Side-chain swaps in a minibinder against ThiS

The target was the thiamine biosynthesis protein ThiS.

Target sequence: MTARVVLPGLLRDLADGAAELPVELEGPAPLADVLDLAFEPWPILASRIRDERGEIRRHVNVFVDGEDAKRAEGVRTEVGPQATVHVINAVSGG

Starting binder: SDETANKIGNFFLDQIEEIIKKQGDIEGAKRQVEGAVEQLAEIFSEEIVRYMYDQMKKKIEEYENQ

A model of the two together, with the target as the first chain:
């Protein structure tokens, strides 16, 4: 089954212009594992989204089927095998 | 899907309300709207983004008119 990681336009050059990265899953998996699989070919892209501890960066939001992972379990949030994961760079201003 | 778009839109509406109510920063909320719309336009259709933009603008206008 295929989950999809949808990239913001600003980051697509870091993945050869891909708008979304497919991830093959046999069942539900933690967001950390899904992002590891999606970004494996693109380590610079990975570094823009996750810090050195593997947590989602402060100015980035990752949504699993519309639910903000930071409001759930962060990188431990469950991702369904056909989920859509949206990566959005939040504007820091608050 | 429309459900996913609604959830993401509600997240941004919550952010805008928090900026205005807790920080008192209407100009910061306006900047958040513009930044959010820019990124949402890369992901969602123009119709969905316009709806989200209109909702965010209405939220700000509610506080500006008080």
């Amino acid at each position: 089954m295929t989950a999809r990681v949808v990239l913001p336009g600003l980051l697509r050059d870091l993945a050869d212009g891909a708008a979304e990265l497919p991830v093959e899953l046999e069942g539900p998996a933690p967001l950390a594992d899904v992002l590891d699989l999606a970004f494996e070919p693109w380590p610079i892209l990975a570094s823009r989204i996750r810090d050195e501890r593997g947590e989602i960066r402060r100015h980035v939001n990752v949504f699993v089927d519309g639910e903000d992972a930071k409001r759930a379990e962060g990188v431990r949030t469950e991702v369904g095998p056909q989920a859509t994961v949206h990566v959005i760079n939040a504007v820091s201003g608050g | 899907s429309d459900e996913t778009a609604n959830k993401i839109g509600n997240f941004f509406l919550d952010q805008i309300e928090e900026i205005i109510k807790k920080q008192g920063d209407i100009e910061g909320a306006k900047r958040q709207v513009e930044g959010a719309v820019e990124q949402l336009a890369e992901i969602f259709s123009e119709e969905i983004v316009r709806y989200m933009y209109d909702q965010m603008k209405k939220k700000i206008e509610e506080y500006e008119n008080q």

All structures and binding outcomes here were predicted, with no measurements behind them.

The first step made L40F and E42D in the binder's second helix. Leu40 had grazed ThiS Ile88, while Glu42 hydrogen-bonded with ThiS Gly9 and Arg12. The pair was predicted to stabilize the complex, and this became the working design. Asp42 kept those bonds and Phe40 packed against Ile88, so the ring may have filled space that leucine had left open.

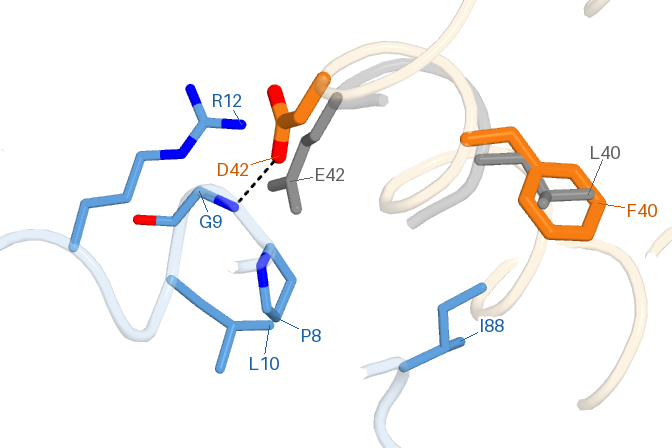
L40F and E42D near ThiS Gly9, Arg12 and Ile88, with old side chains gray, new ones orange and target residues blue. In every panel, a dashed line is a polar contact in that particular model; only those that persist from model to model count as bonds in the text.

Next came R31I and I43D. Arg31 had brushed ThiS Val91, and Ile43 had rested against ThiS Val6 and Ile88. These swaps were predicted to destabilize the complex greatly and were dropped. No reliable binding arrangement emerged, probably because a charged aspartate is costly to bury against hydrophobic side chains, though R31I may have contributed.

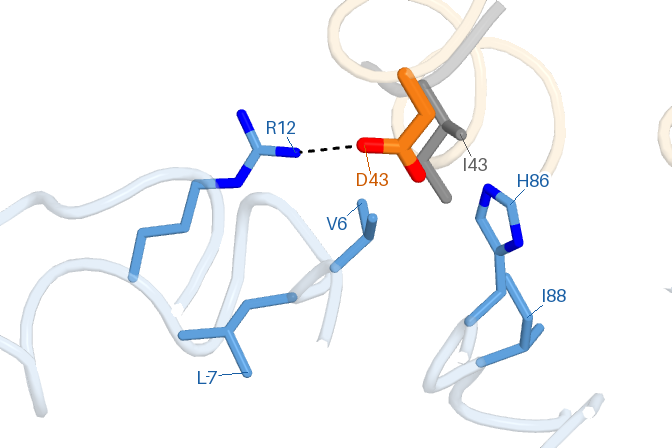
I43D near ThiS Val6, His86 and Ile88.

T4I and G9L changed the first helix, where Thr4 lightly touched ThiS Asp65, Gly66 and His86 and the binder's Gly9 had no lasting contact. The prediction was a more stable complex, and both were kept. Ile4 settled against Asp65, and binder Phe44 gained contact with His86. Leu9 stayed off the target, though replacing glycine may have steadied the helix.

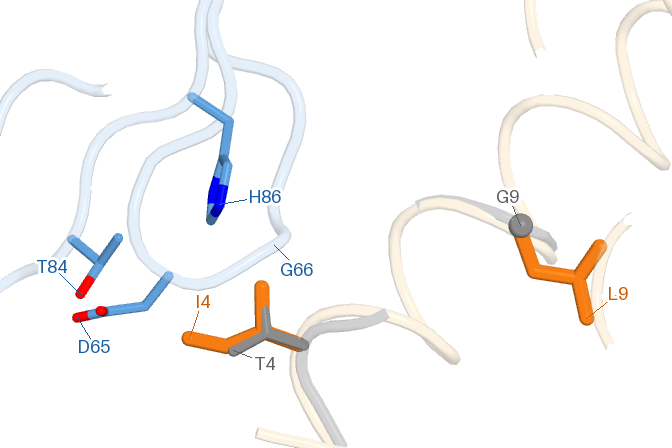
T4I and G9L with ThiS Asp65, Gly66 and His86.

Q15L and Q32Y replaced Gln15, which grazed ThiS Arg71, and Gln32, which hydrogen-bonded to the backbone of ThiS Val91. Predicted to destabilize the complex, they were set aside. Tyr32 lay against ThiS Ala90 without that bond, Leu15 made no lasting contact, and binder Phe44 left ThiS His86. The new packing apparently did not repay these losses.

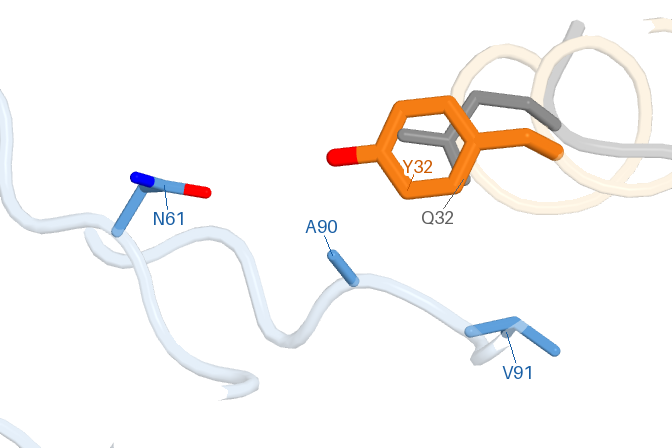
Q32Y near ThiS Asn61, Ala90 and Val91.

The next step combined K7Y and F12L. Lys7 had lain along ThiS Gly66 and Glu67, forming a salt bridge with the latter, and Phe12 had covered ThiS Phe63 and Ile88. A large destabilization was predicted, so the working design stood. The variant could not be placed with confidence; losing the charge, the ring or both could have been responsible.

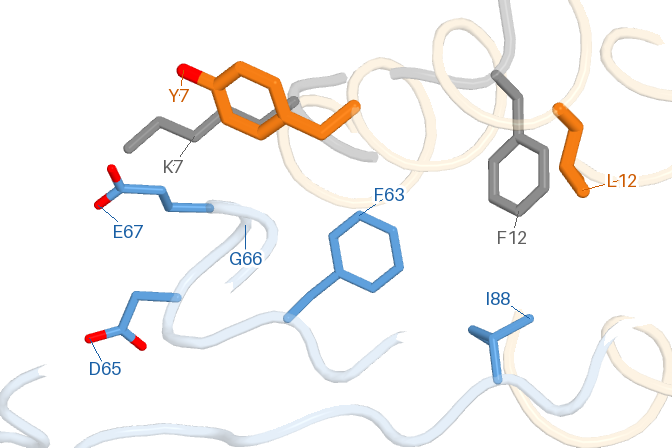
K7Y and F12L near ThiS Phe63, Glu67 and Ile88.

Q15E, Q32L and G35N followed. Gln15 had only skimmed ThiS Arg71, Gln32 had bonded to the ThiS Val91 backbone, and Gly35 had no regular partner. Together they were predicted to stabilize the complex and entered the working design. Glu15 formed a salt bridge with Arg71, Asn35 met ThiS Ala90, and Leu32 brushed ThiS Ala90 through Ser92. These gains may have outweighed the lost hydrogen bond and the withdrawal of binder Phe12 and Ile43 from ThiS Ile88.

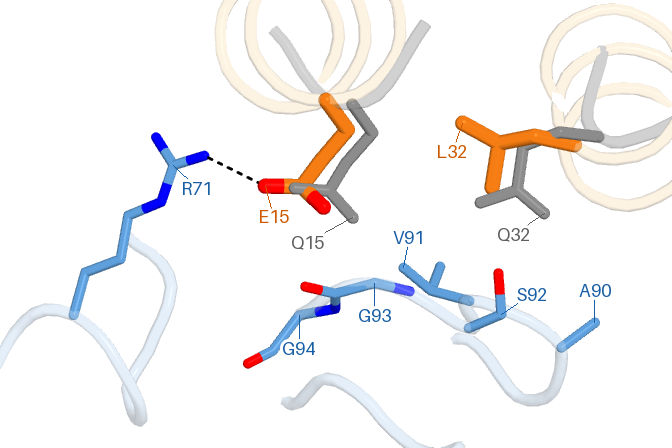
Q15E and Q32L near ThiS Arg71, Ala90, Val91 and Ser92.

I4V, I8A and F40V each put in a smaller side chain. Ile4 had contacted ThiS Asp65, Ile8 had sat against ThiS Phe63, Gly66 and His86, and Phe40 against ThiS Ile88. The complex was predicted to be much less stable, and none was retained. No dependable placement was found, suggesting that the shorter side chains together left too little hydrophobic surface.

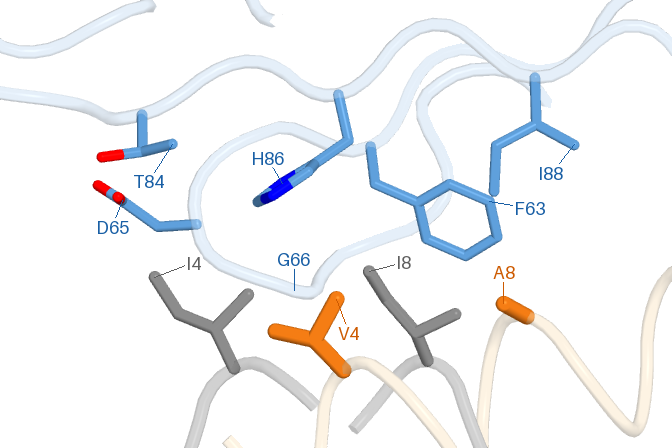
I4V and I8A near ThiS Phe63, Asp65, Gly66 and His86.

Another step made Q39F and F44N. Gln39 had touched ThiS Pro8, Ile88 and Asn89 and bonded to the Asn89 backbone, while Phe44, in a loop, leaned on ThiS His86. The swaps were predicted to destabilize the complex severely and were discarded. Phe39 reached His86 and Ile88 but lacked the hydrogen bond, Asn44 lost touch with the target, and binder Phe40 left Ile88. The new ring may have displaced its neighbor while removing a polar anchor.

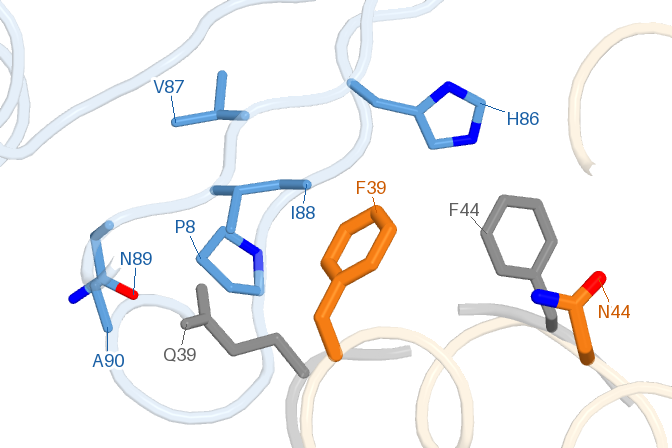
Q39F and F44N near ThiS Pro8, His86, Ile88 and Asn89.

E17D and K21E in the first helix and A36L in the second changed residues with no persistent target contact. This set was predicted to stabilize the complex and was carried forward. Leu36 just reached ThiS Ile88 and Ala90, and binder Phe12 regained Ile88, although binder Ile8 left ThiS Gly66. Leucine may have supported the nearby packing. Asp17 and Glu21 remained off the target, so contacts did not explain any part they played.

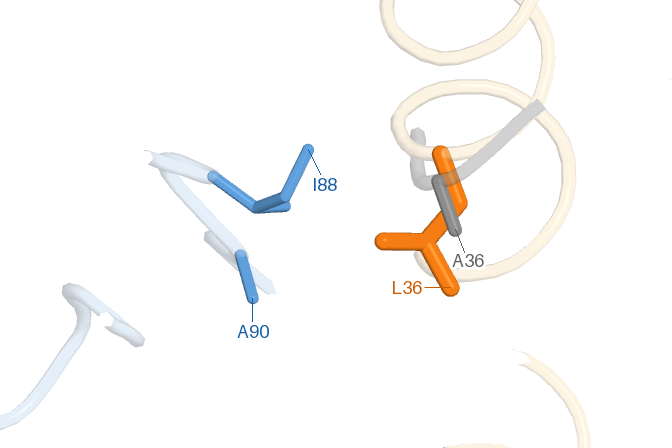
A36L near ThiS Ile88 and Ala90.

I4N and I8H then replaced the isoleucines lying against ThiS Asp65 and against ThiS Phe63 and His86, respectively. The prediction was a strongly destabilized complex, and both isoleucines stayed. The variant had no trustworthy binding arrangement. Polar side chains were probably poor substitutes for this nonpolar packing.

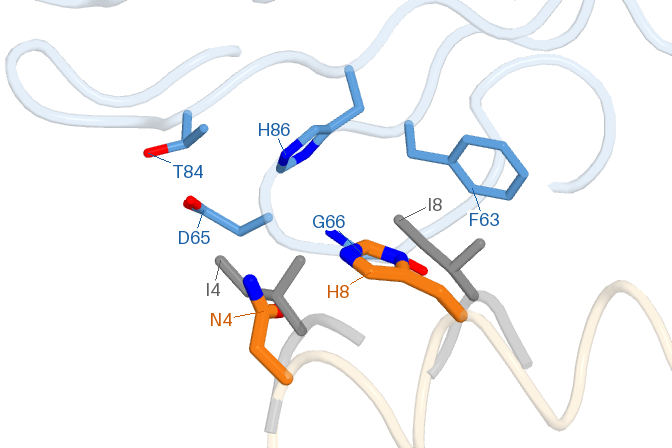
I4N and I8H laid onto the earlier design's pose, near ThiS Phe63, Asp65 and His86.

K7Y was next paired with F11L. Lys7 had touched ThiS Gly66 and paired with Glu67, while Phe11 spanned ThiS Asn61, Phe63, Asp68 and Arg71. These swaps were predicted to destabilize the complex greatly and were not kept. Placement was again uncertain. Both K7Y variants had also lost a phenylalanine, so the likely cost of the missing salt bridge could not be separated from that of a missing ring.

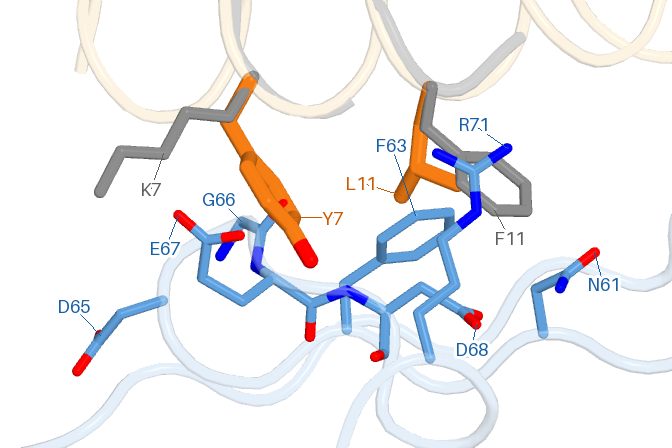
K7Y and F11L laid onto the earlier design's pose, near ThiS Phe63, Glu67 and Arg71.

K7V, D25L and L32V came together. Lys7 had its salt bridge to ThiS Glu67, loop residue Asp25 grazed ThiS Gly93 and Gly94, and Leu32 by now rested on ThiS Ala90 and Ser92. With a large predicted loss of stability, the variant was dropped. Val7 still touched ThiS Gly66 but offered Glu67 no charge, Leu25 had no lasting contact, and Val32 only brushed Ala90. The lost charge pair and thinner packing were plausible causes.

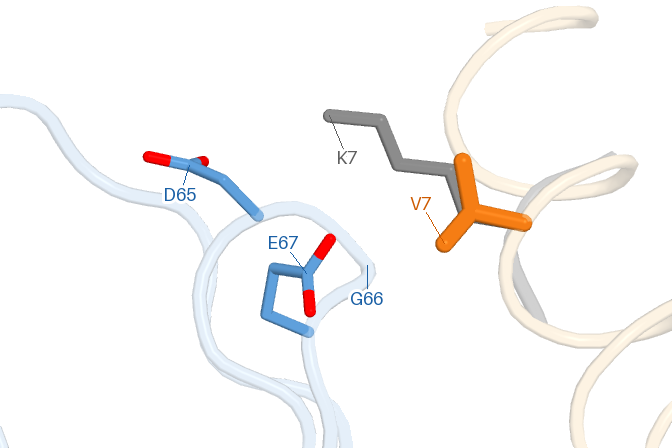
K7V near ThiS Asp65, Gly66 and Glu67.

The following step made F12L, N35E and D42E. Phe12 had contacted ThiS Phe63, Ile88 and Ala90, and Asn35 had bonded to the backbone of ThiS Asn89 and Val91. Asp42 had nestled against ThiS Pro8 and Gly9, bonding with Gly9 and Arg12. The trio was predicted to destabilize the complex sharply and was rejected. Leu12 merely grazed Val91, Glu35 merely grazed Ala90, and Glu42 kept its bonds without the packing. Several parts of the interface seemed to loosen at once.

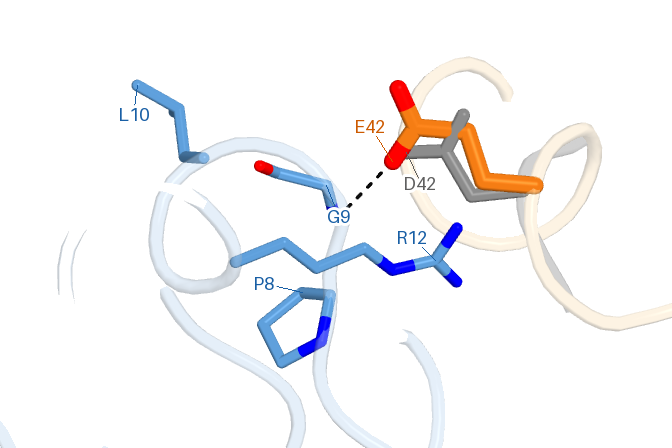
D42E near ThiS Pro8, Gly9 and Arg12.

D25A and R31H lay by the target's tail, where Asp25 had lightly touched ThiS Gly93 and Gly94, and Arg31 only Gly93. Predicted stability was essentially unchanged, and the working design stood. His31 packed against Gly93 and bonded to the Gly94 backbone, but Ala25 made no regular contact and binder Asn35 lost its bond to ThiS Asn89. Gains and losses may have cancelled.

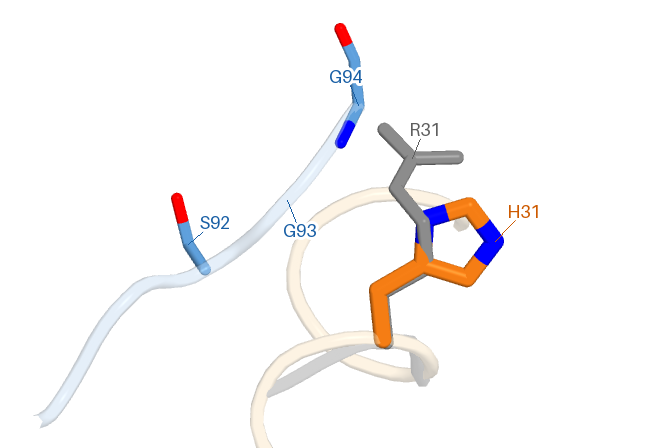
R31H near ThiS Ser92, Gly93 and Gly94.

F12L was then combined with N35D, changing the ring on ThiS Phe63, Ile88 and Ala90 and the amide bonded to ThiS Asn89 and Val91. The pair was predicted to destabilize the complex and was left out. Neither new residue held a lasting contact. Leucine probably lacked the ring's reach, and aspartate's side chain, unlike asparagine's, cannot donate a hydrogen bond to a backbone carbonyl.

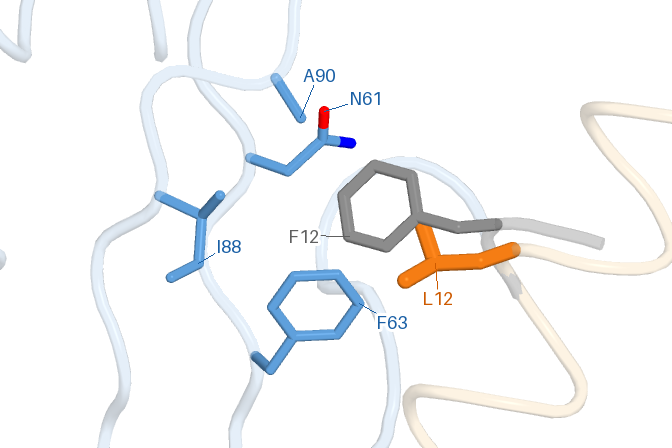
F12L near ThiS Phe63, Ile88 and Ala90.

I8M and E15I replaced Ile8, which sat on ThiS Phe63 and His86, and Glu15, which formed a salt bridge with ThiS Arg71. The complex was predicted to be about as stable as before, and neither swap was adopted. Met8 kept both contacts and added ThiS Gly66 and Ile88, while Ile15 hardly reached Arg71. Broader packing may have offset the lost salt bridge.

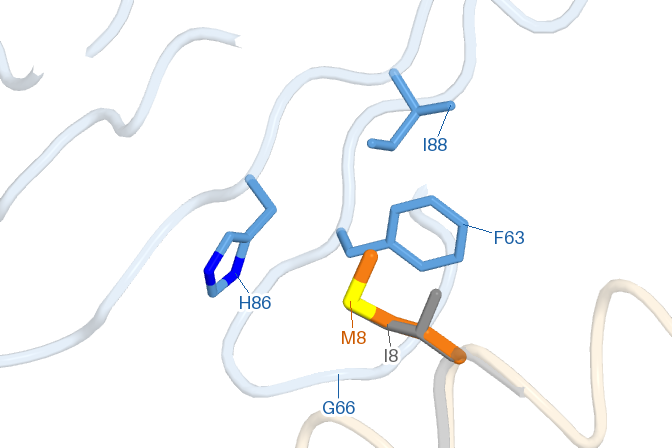
I8M near ThiS Phe63, Gly66, His86 and Ile88.

The best design overall carried T4I, G9L, Q15E, E17D, K21E, Q32L, G35N, A36L, L40F and E42D. It was predicted to form a far more stable complex than the starting binder, with a confidently modelled interface.

Final binder: SDEIANKILNFFLDEIDEIIEKQGDIEGAKRLVENLVEQFADIFSEEIVRYMYDQMKKKIEEYENQ

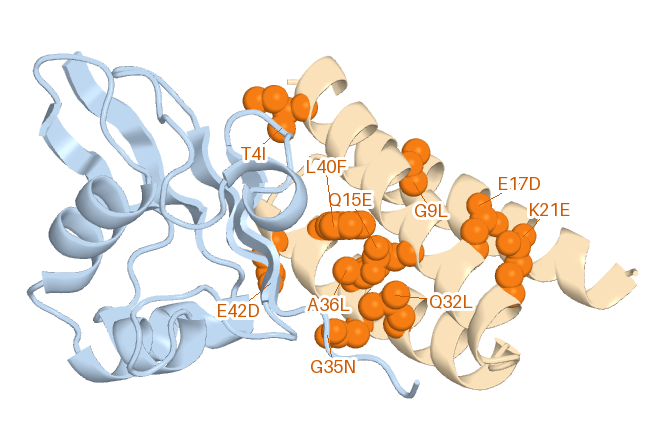
The final complex, with ThiS pale blue, the binder pale orange and side chains that differ from the start as orange spheres.

The predictions favored a binder that covered ThiS Phe63, His86 and Ile88 with sizable hydrophobic side chains: isoleucine or perhaps methionine at binder position 8, phenylalanine at 11, 12, 40 and 44, and isoleucine at 43, flanked by Ile4, Leu32 and Leu36. Around that patch they favored complementary charges, with binder Lys7 facing ThiS Glu67 and binder Asp14 and Glu15 facing ThiS Arg71. Polar side chains suited the target's exposed backbone, with binder Asn35 and Gln39 along ThiS Asn89 to Val91 and binder Asp42 at ThiS Gly9. They disfavored shrinking the hydrophobic residues or making them polar, removing the charge at 7, and replacing the amides at 35 and 39 with an acid and a ring, respectively. Because every step combined swaps, these preferences for individual positions remained inferences.